# A nanobody against a bacterial IS200/IS605 family transposase

The target is a bacterial IS200/IS605 family transposase: MGLKRTSHAVYDTKYHLVWAPKYRKWILRGEIRKRAEEIFREIAEHHEFEIDTVEIAADHVHIFLSFPPRYSIAKVVGMLKGISASVIFKEYPEVKKELWGGEFWEDGYFARTVGDKVTVELIRK

The starting nanobody, numbered sequentially along its chain: QVQLQESGGGLVQAGGSLRLTCALSERNPDFYLLGWFRQPPGKEREFVASLFWGSERAHYTDSVKGRFTISRDNAENTLYLQMNSLKTEDTAVYYCAAIKPKPGDPRALEVYWGQGTQVTVSS

All structures and binding effects described here are computed predictions, not measurements.

## CDR2 beside the acidic patch

The first step is S55T, and the predicted effect on binding is a gain. In CDR2, serine hydrogen-bonds to target E42 through both backbone and side chain, and threonine does the same, while binder R57 loses its packing against target E38. These contacts don't explain the gain, though the branched side chain may steady the loop. The T55 design becomes the template, the one on which further changes are made.

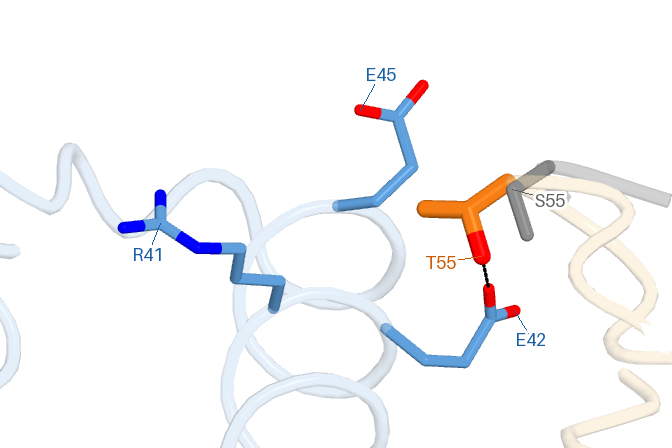
S55T beside target R41, E42 and E45, with the old side chain gray, the new one orange and the target's residues blue. The close-ups each come from a single predicted structure, whose polar contacts are dashed; the text counts only contacts that most of the models share.

Swapped into the template, T55K impairs modelled binding. Lysine lies against target E42 and forms a salt bridge with E45, but the hydrogen bonds from binder positions 54 and 55 to E42 disappear. A positive charge looks natural beside these glutamates, yet the close hydrogen bonding seems to be worth more, so T55 stays.

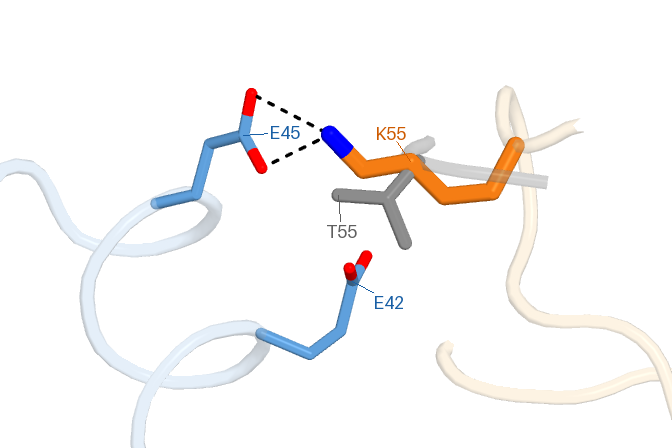
T55K near target E42 and E45, with the old binder laid onto the new pose.

## CDR1 and the hydrophobic patch

Introducing Y32F+R107S raises predicted affinity. Without its hydroxyl, the CDR1 ring gives up target H47, keeps H46 and I83, and now meets E42 and I43. Binder L33 also gains contact with target V87. In CDR3, serine rests on target G78 and M79 as arginine did. A plain phenyl ring plausibly suits the isoleucines better, but the credit cannot be divided, and both changes enter the template.

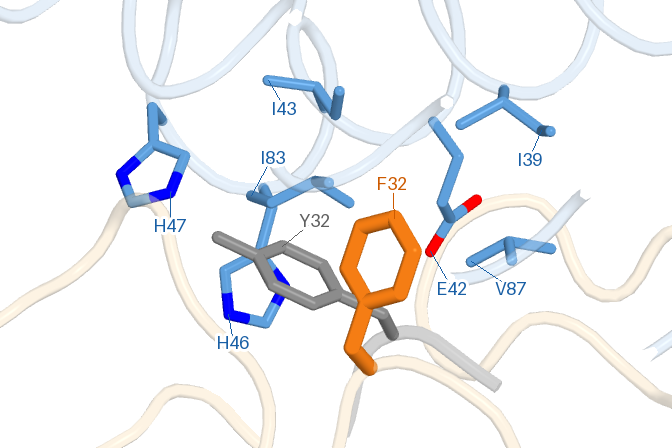
Y32F among target I39, E42, I43, H46, H47, I83 and V87.

## The loops across the target's helices

G54L+I99F greatly weakens computed binding, leaving no reliable placement for the nanobody. In the template, the G54 backbone hydrogen-bonds to target E42, and I99 in CDR3 leans on target K90. Both changes add bulk, and leucine may also resist a backbone shape that glycine allows. Either could be responsible, and neither is kept.

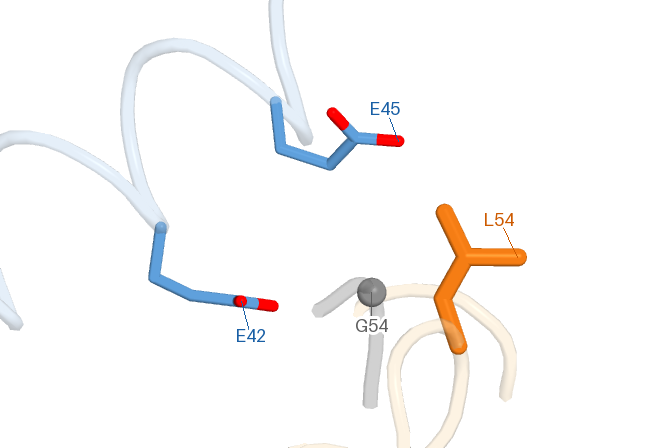
G54L laid onto the template's pose, near target E42 and E45.

In models of the complex, H59F+L109D binds far less favorably than the template and finds no convincing pose. Binder H59 lies against target R35 and E91 and hydrogen-bonds to Y92, a bond that a phenyl ring cannot make. Binder L109 covers target I83 and S86, where aspartate would put a charge against a partly nonpolar surface. Both are plausible costs.

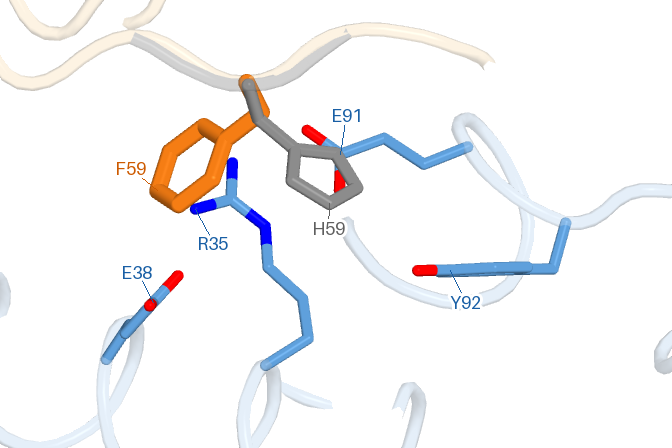
H59F laid onto the template's pose, with target R35, E38, E91 and Y92.

The prediction for S50W+F52N is a large loss, with no dependable structure of the complex. The small binder S50 hydrogen-bonds to target R35 and E91, while F52 spreads over target R35, E38, I39 and E42. The changes reverse that pattern, probably crowding a polar site with tryptophan and leaving asparagine on a surface that prefers hydrocarbon.

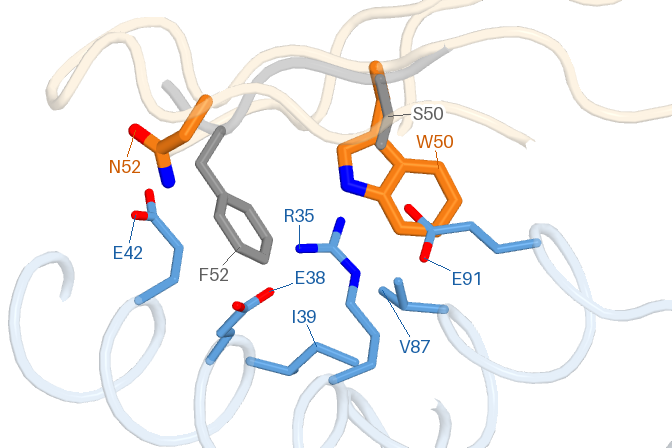
S50W+F52N laid onto the template's pose, among target R35, E38, I39, E42, V87 and E91.

Placed in the template, F32W+L109F severely impairs predicted binding, and the binding mode becomes uncertain. Binder F32 and L109 both touch target I83, one from CDR1 and the other from CDR3. The replacements remain hydrophobic, so the likely trouble is size or shape: there may be too little room to enlarge both.

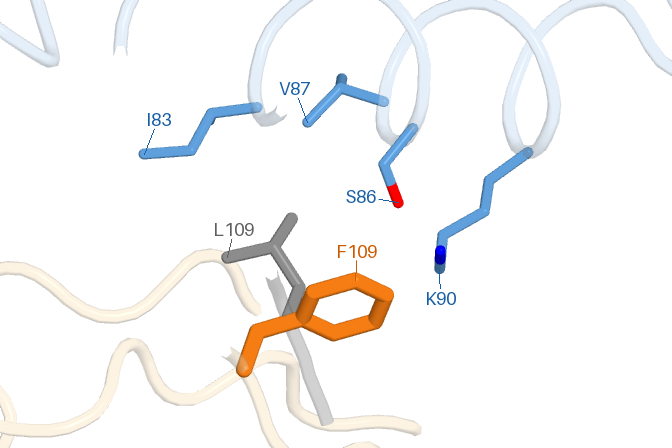
L109F laid onto the template's pose, beside target I83, S86, V87 and K90.

Introducing F52W+H59R sharply lowers expected affinity and yields no trustworthy pose. In the template, both residues touch target R35. Tryptophan may overfill the space at position 52, and arginine at 59, although near target E91, would bring its positive charge close to R35 and could lose the hydrogen bond to target Y92.

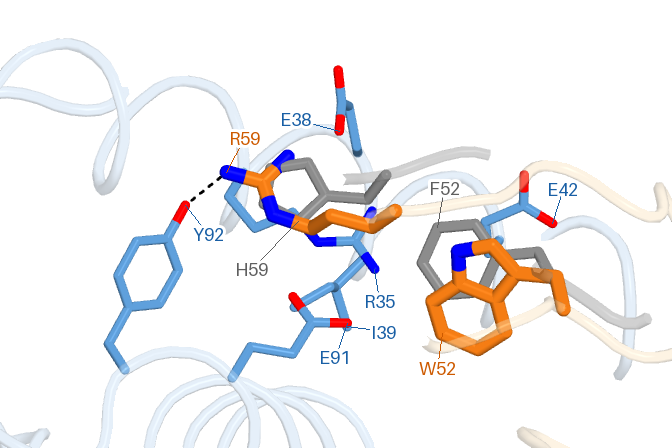
F52W+H59R with target R35, E38, I39, E42, E91 and Y92.

F52I+L109F greatly weakens modelled binding, this time with contacts to inspect. Binder F109 keeps target I83 and S86 and adds G82. I52, however, leaves the helix carrying target R35 to E42 and touches V87 instead. Binder S50 loses its hydrogen bond to target R35, and T55 its bonds to E42. This suggests that CDR2 has come unseated, though either change could be the cause.

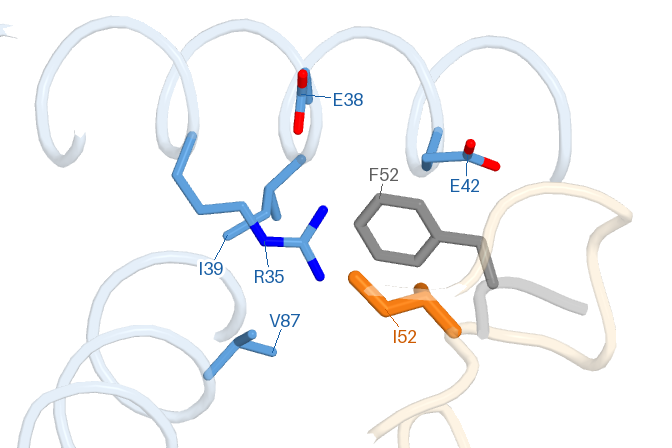
F52I with target R35, E38, I39, E42 and V87.

## CDR1 positions 32 and 33

In the computed complex, F32G binds far less favorably than the template, and no clear pose emerges. Glycine removes the ring that spans target E42, I43, H46 and I83, and it also makes the backbone more flexible. Because the change comes alone, the loss belongs to position 32, which looks like a hydrophobic anchor.

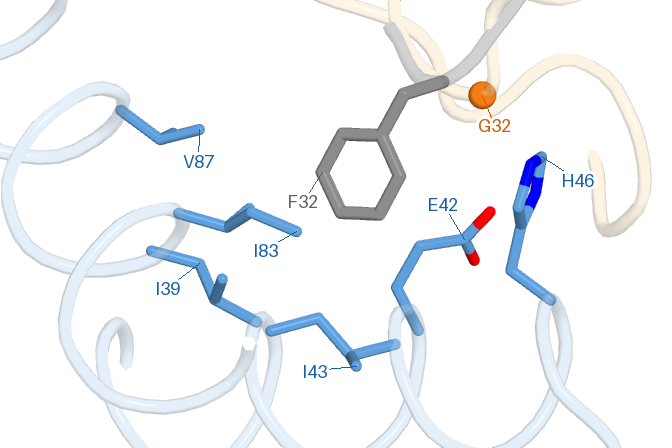
F32G laid onto the template's pose, among target I39, E42, I43, H46, I83 and V87.

The predicted result for L33S is also a large loss, with the nanobody's position unresolved. Leucine's contact with target V87 looks modest, but a small polar residue does not substitute for it. L33 may shield the valine from water, support the binder's own loops, or both.

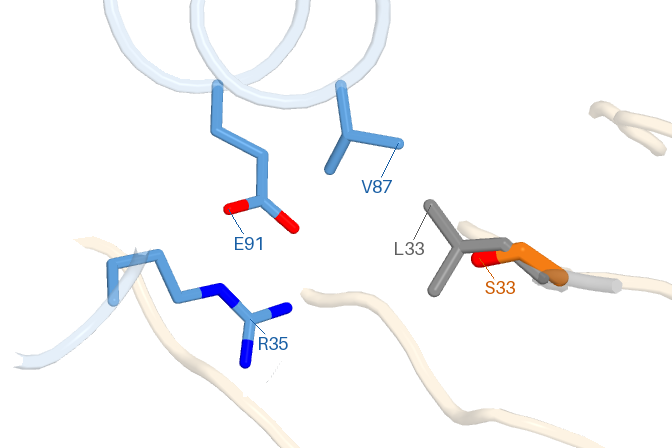
L33S laid onto the template's pose, near target R35, V87 and E91.

## CDR3 and its partner loops

Swapped into the template, P106L+L109Q strongly impairs computed binding. Binder P106 normally sits against target K75 and M79, and L109 against I83 and S86. In the variant the nanobody moves, neither new residue holds a consistent contact, and even the bond from binder G54 to target E42 is lost. Proline's rigidity, leucine's nonpolar surface or both may help set the whole orientation.

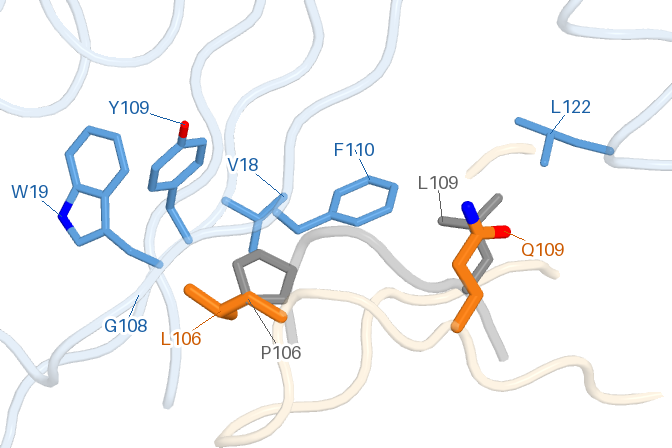
P106L+L109Q with target V18, W19, G108, Y109, F110 and L122, the old binder laid onto the new pose.

Introducing G54Y+S107G lowers predicted affinity by a wide margin. Tyrosine reaches target E45, but position 54 no longer hydrogen-bonds to E42, and G107 only grazes target G78, M79, G82 and I83. The nanobody shifts, and its R57 loses a salt bridge to target E38. As with G54L, bulk at 54 is suspect, but both steps include a second change.

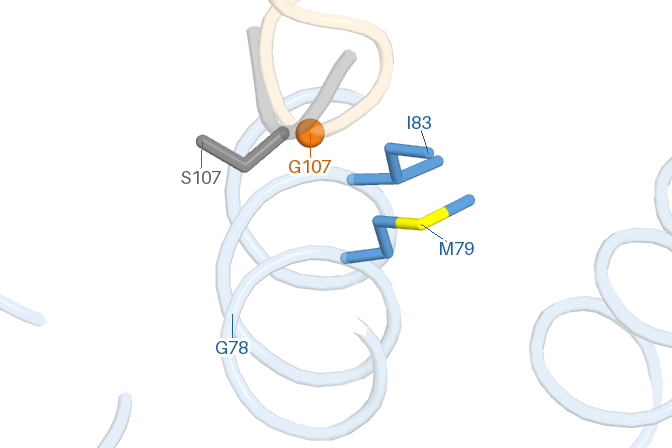
S107G beside target G78, M79 and I83.

L33K+S107P greatly weakens expected binding, with no well-defined complex. Lysine would bring a charge to where leucine covers target V87, which fits the nonpolar preference suggested by L33S. Proline may separately distort CDR3 where serine rests on target G78 and M79. The template stays as it is.

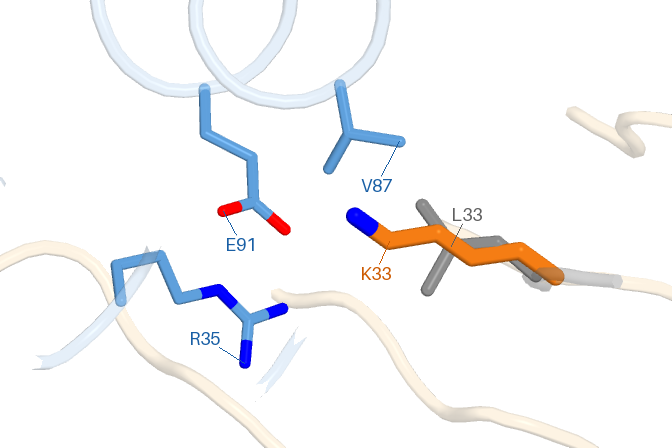
L33K laid onto the template's pose, near target R35, V87 and E91.

## CDR1 and CDR2 along the acidic helix

In the modelled complex, F32L+R57P binds less favorably than the template. Leucine keeps target E42 but loses I43, H46 and I83. Proline still touches target E38 and gains a backbone hydrogen bond to R35, but cannot keep the salt bridge to E38. Thinner packing and the missing charge could each contribute, and neither change is kept.

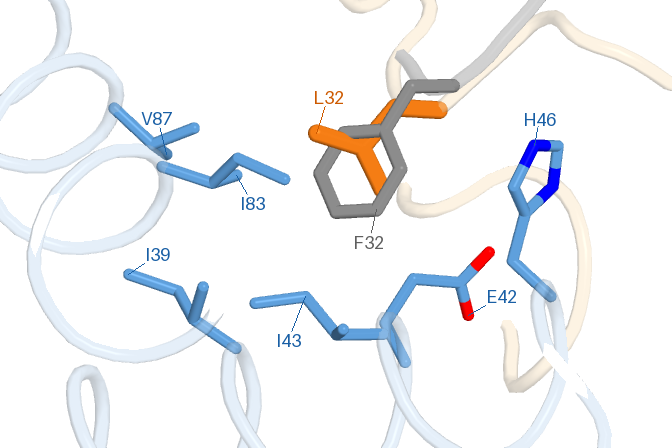
F32L among target I39, E42, I43, H46, I83 and V87.

For F31N+H59G the prediction is a large loss, without a credible pose. Binder F31 only brushes target H46, whereas glycine at 59 removes the side chain that meets target R35, E91 and Y92. The histidine is therefore the likelier cause, although F31 could matter to the shape of CDR1.

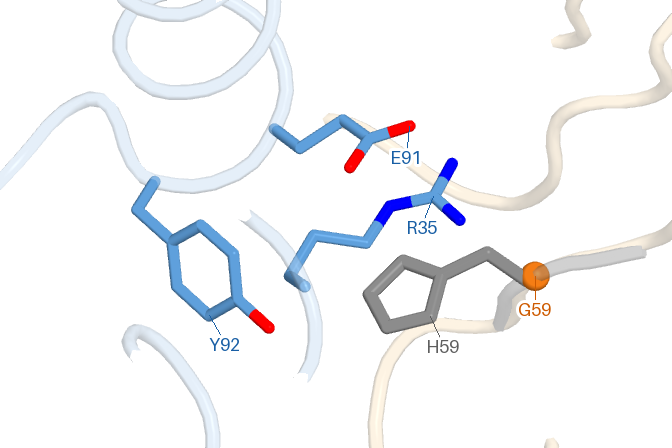
H59G laid onto the template's pose, with target R35, E91 and Y92.

Swapped into the template, F52L+W53S boosts predicted binding. Leucine keeps the contacts with target R35, E38, I39 and E42, so an aromatic ring is not required there. Where W53 hardly reaches E42, serine hydrogen-bonds to it through backbone and side chain, and also bonds to target H46. Binder P29 and R57 gain backbone hydrogen bonds to target H46 and R35 respectively, while CDR3 gives up some packing. The smaller pair may let the loops settle closer to the helix, and both changes are kept.

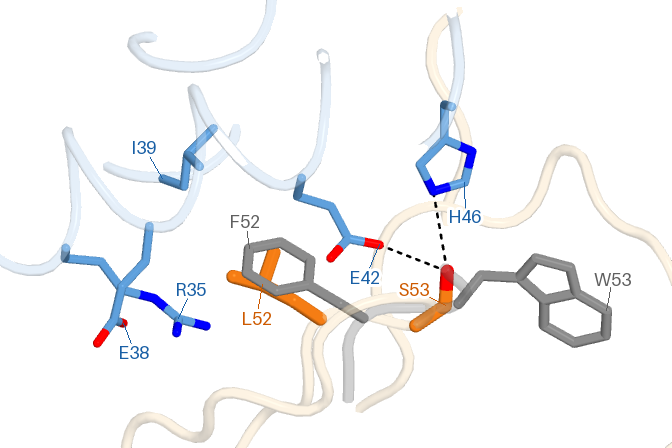
F52L+W53S with target R35, E38, I39, E42 and H46.

## The whole interface

The best design carries Y32F+F52L+W53S+S55T+R107S. It is predicted to bind far better than the starting nanobody, and its interface is modelled with confidence.

Its sequence: QVQLQESGGGLVQAGGSLRLTCALSERNPDFFLLGWFRQPPGKEREFVASLLSGTERAHYTDSVKGRFTISRDNAENTLYLQMNSLKTEDTAVYYCAAIKPKPGDPSALEVYWGQGTQVTVSS

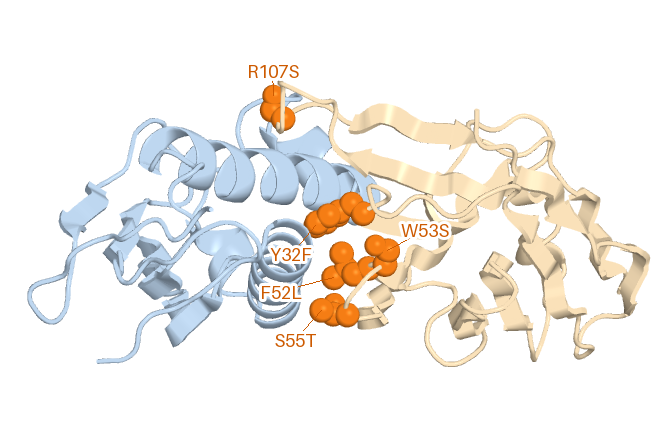
The whole final complex, with the target pale blue, the binder pale orange and the side chains that differ from the start as orange spheres.

Against this target, the predictions favor a hydrophobic anchor in CDR1. Binder F32 spans target I39, I43, I83 and V87, with L33 beside it on V87. Cutting either down to a small residue is costly even as a single change.

In CDR2 they favor compact hydrogen-bonding residues, S53, G54 and T55, gathered around target E42; trading those bonds for a lysine salt bridge to E45 does not pay. Position 52 suits a nonpolar side chain, leucine or phenylalanine, lying along the helix. Binder S50 and H59 supply polar contacts around target R35, E91 and Y92, and R57 lies against E38. In CDR3, P106, S107 and L109 follow the target helix from M79 to K90. Apart from position 55, the evidence in these two loops comes from paired changes and is less certain.

The predictions argue against extra bulk at binder positions 32, 50, 52, 54 and 109, against polar or charged residues at 33 and 109, and against replacing H59. They favor nonpolar side chains sized to the hydrophobic patch, next to small residues that can hydrogen-bond closely to target E42.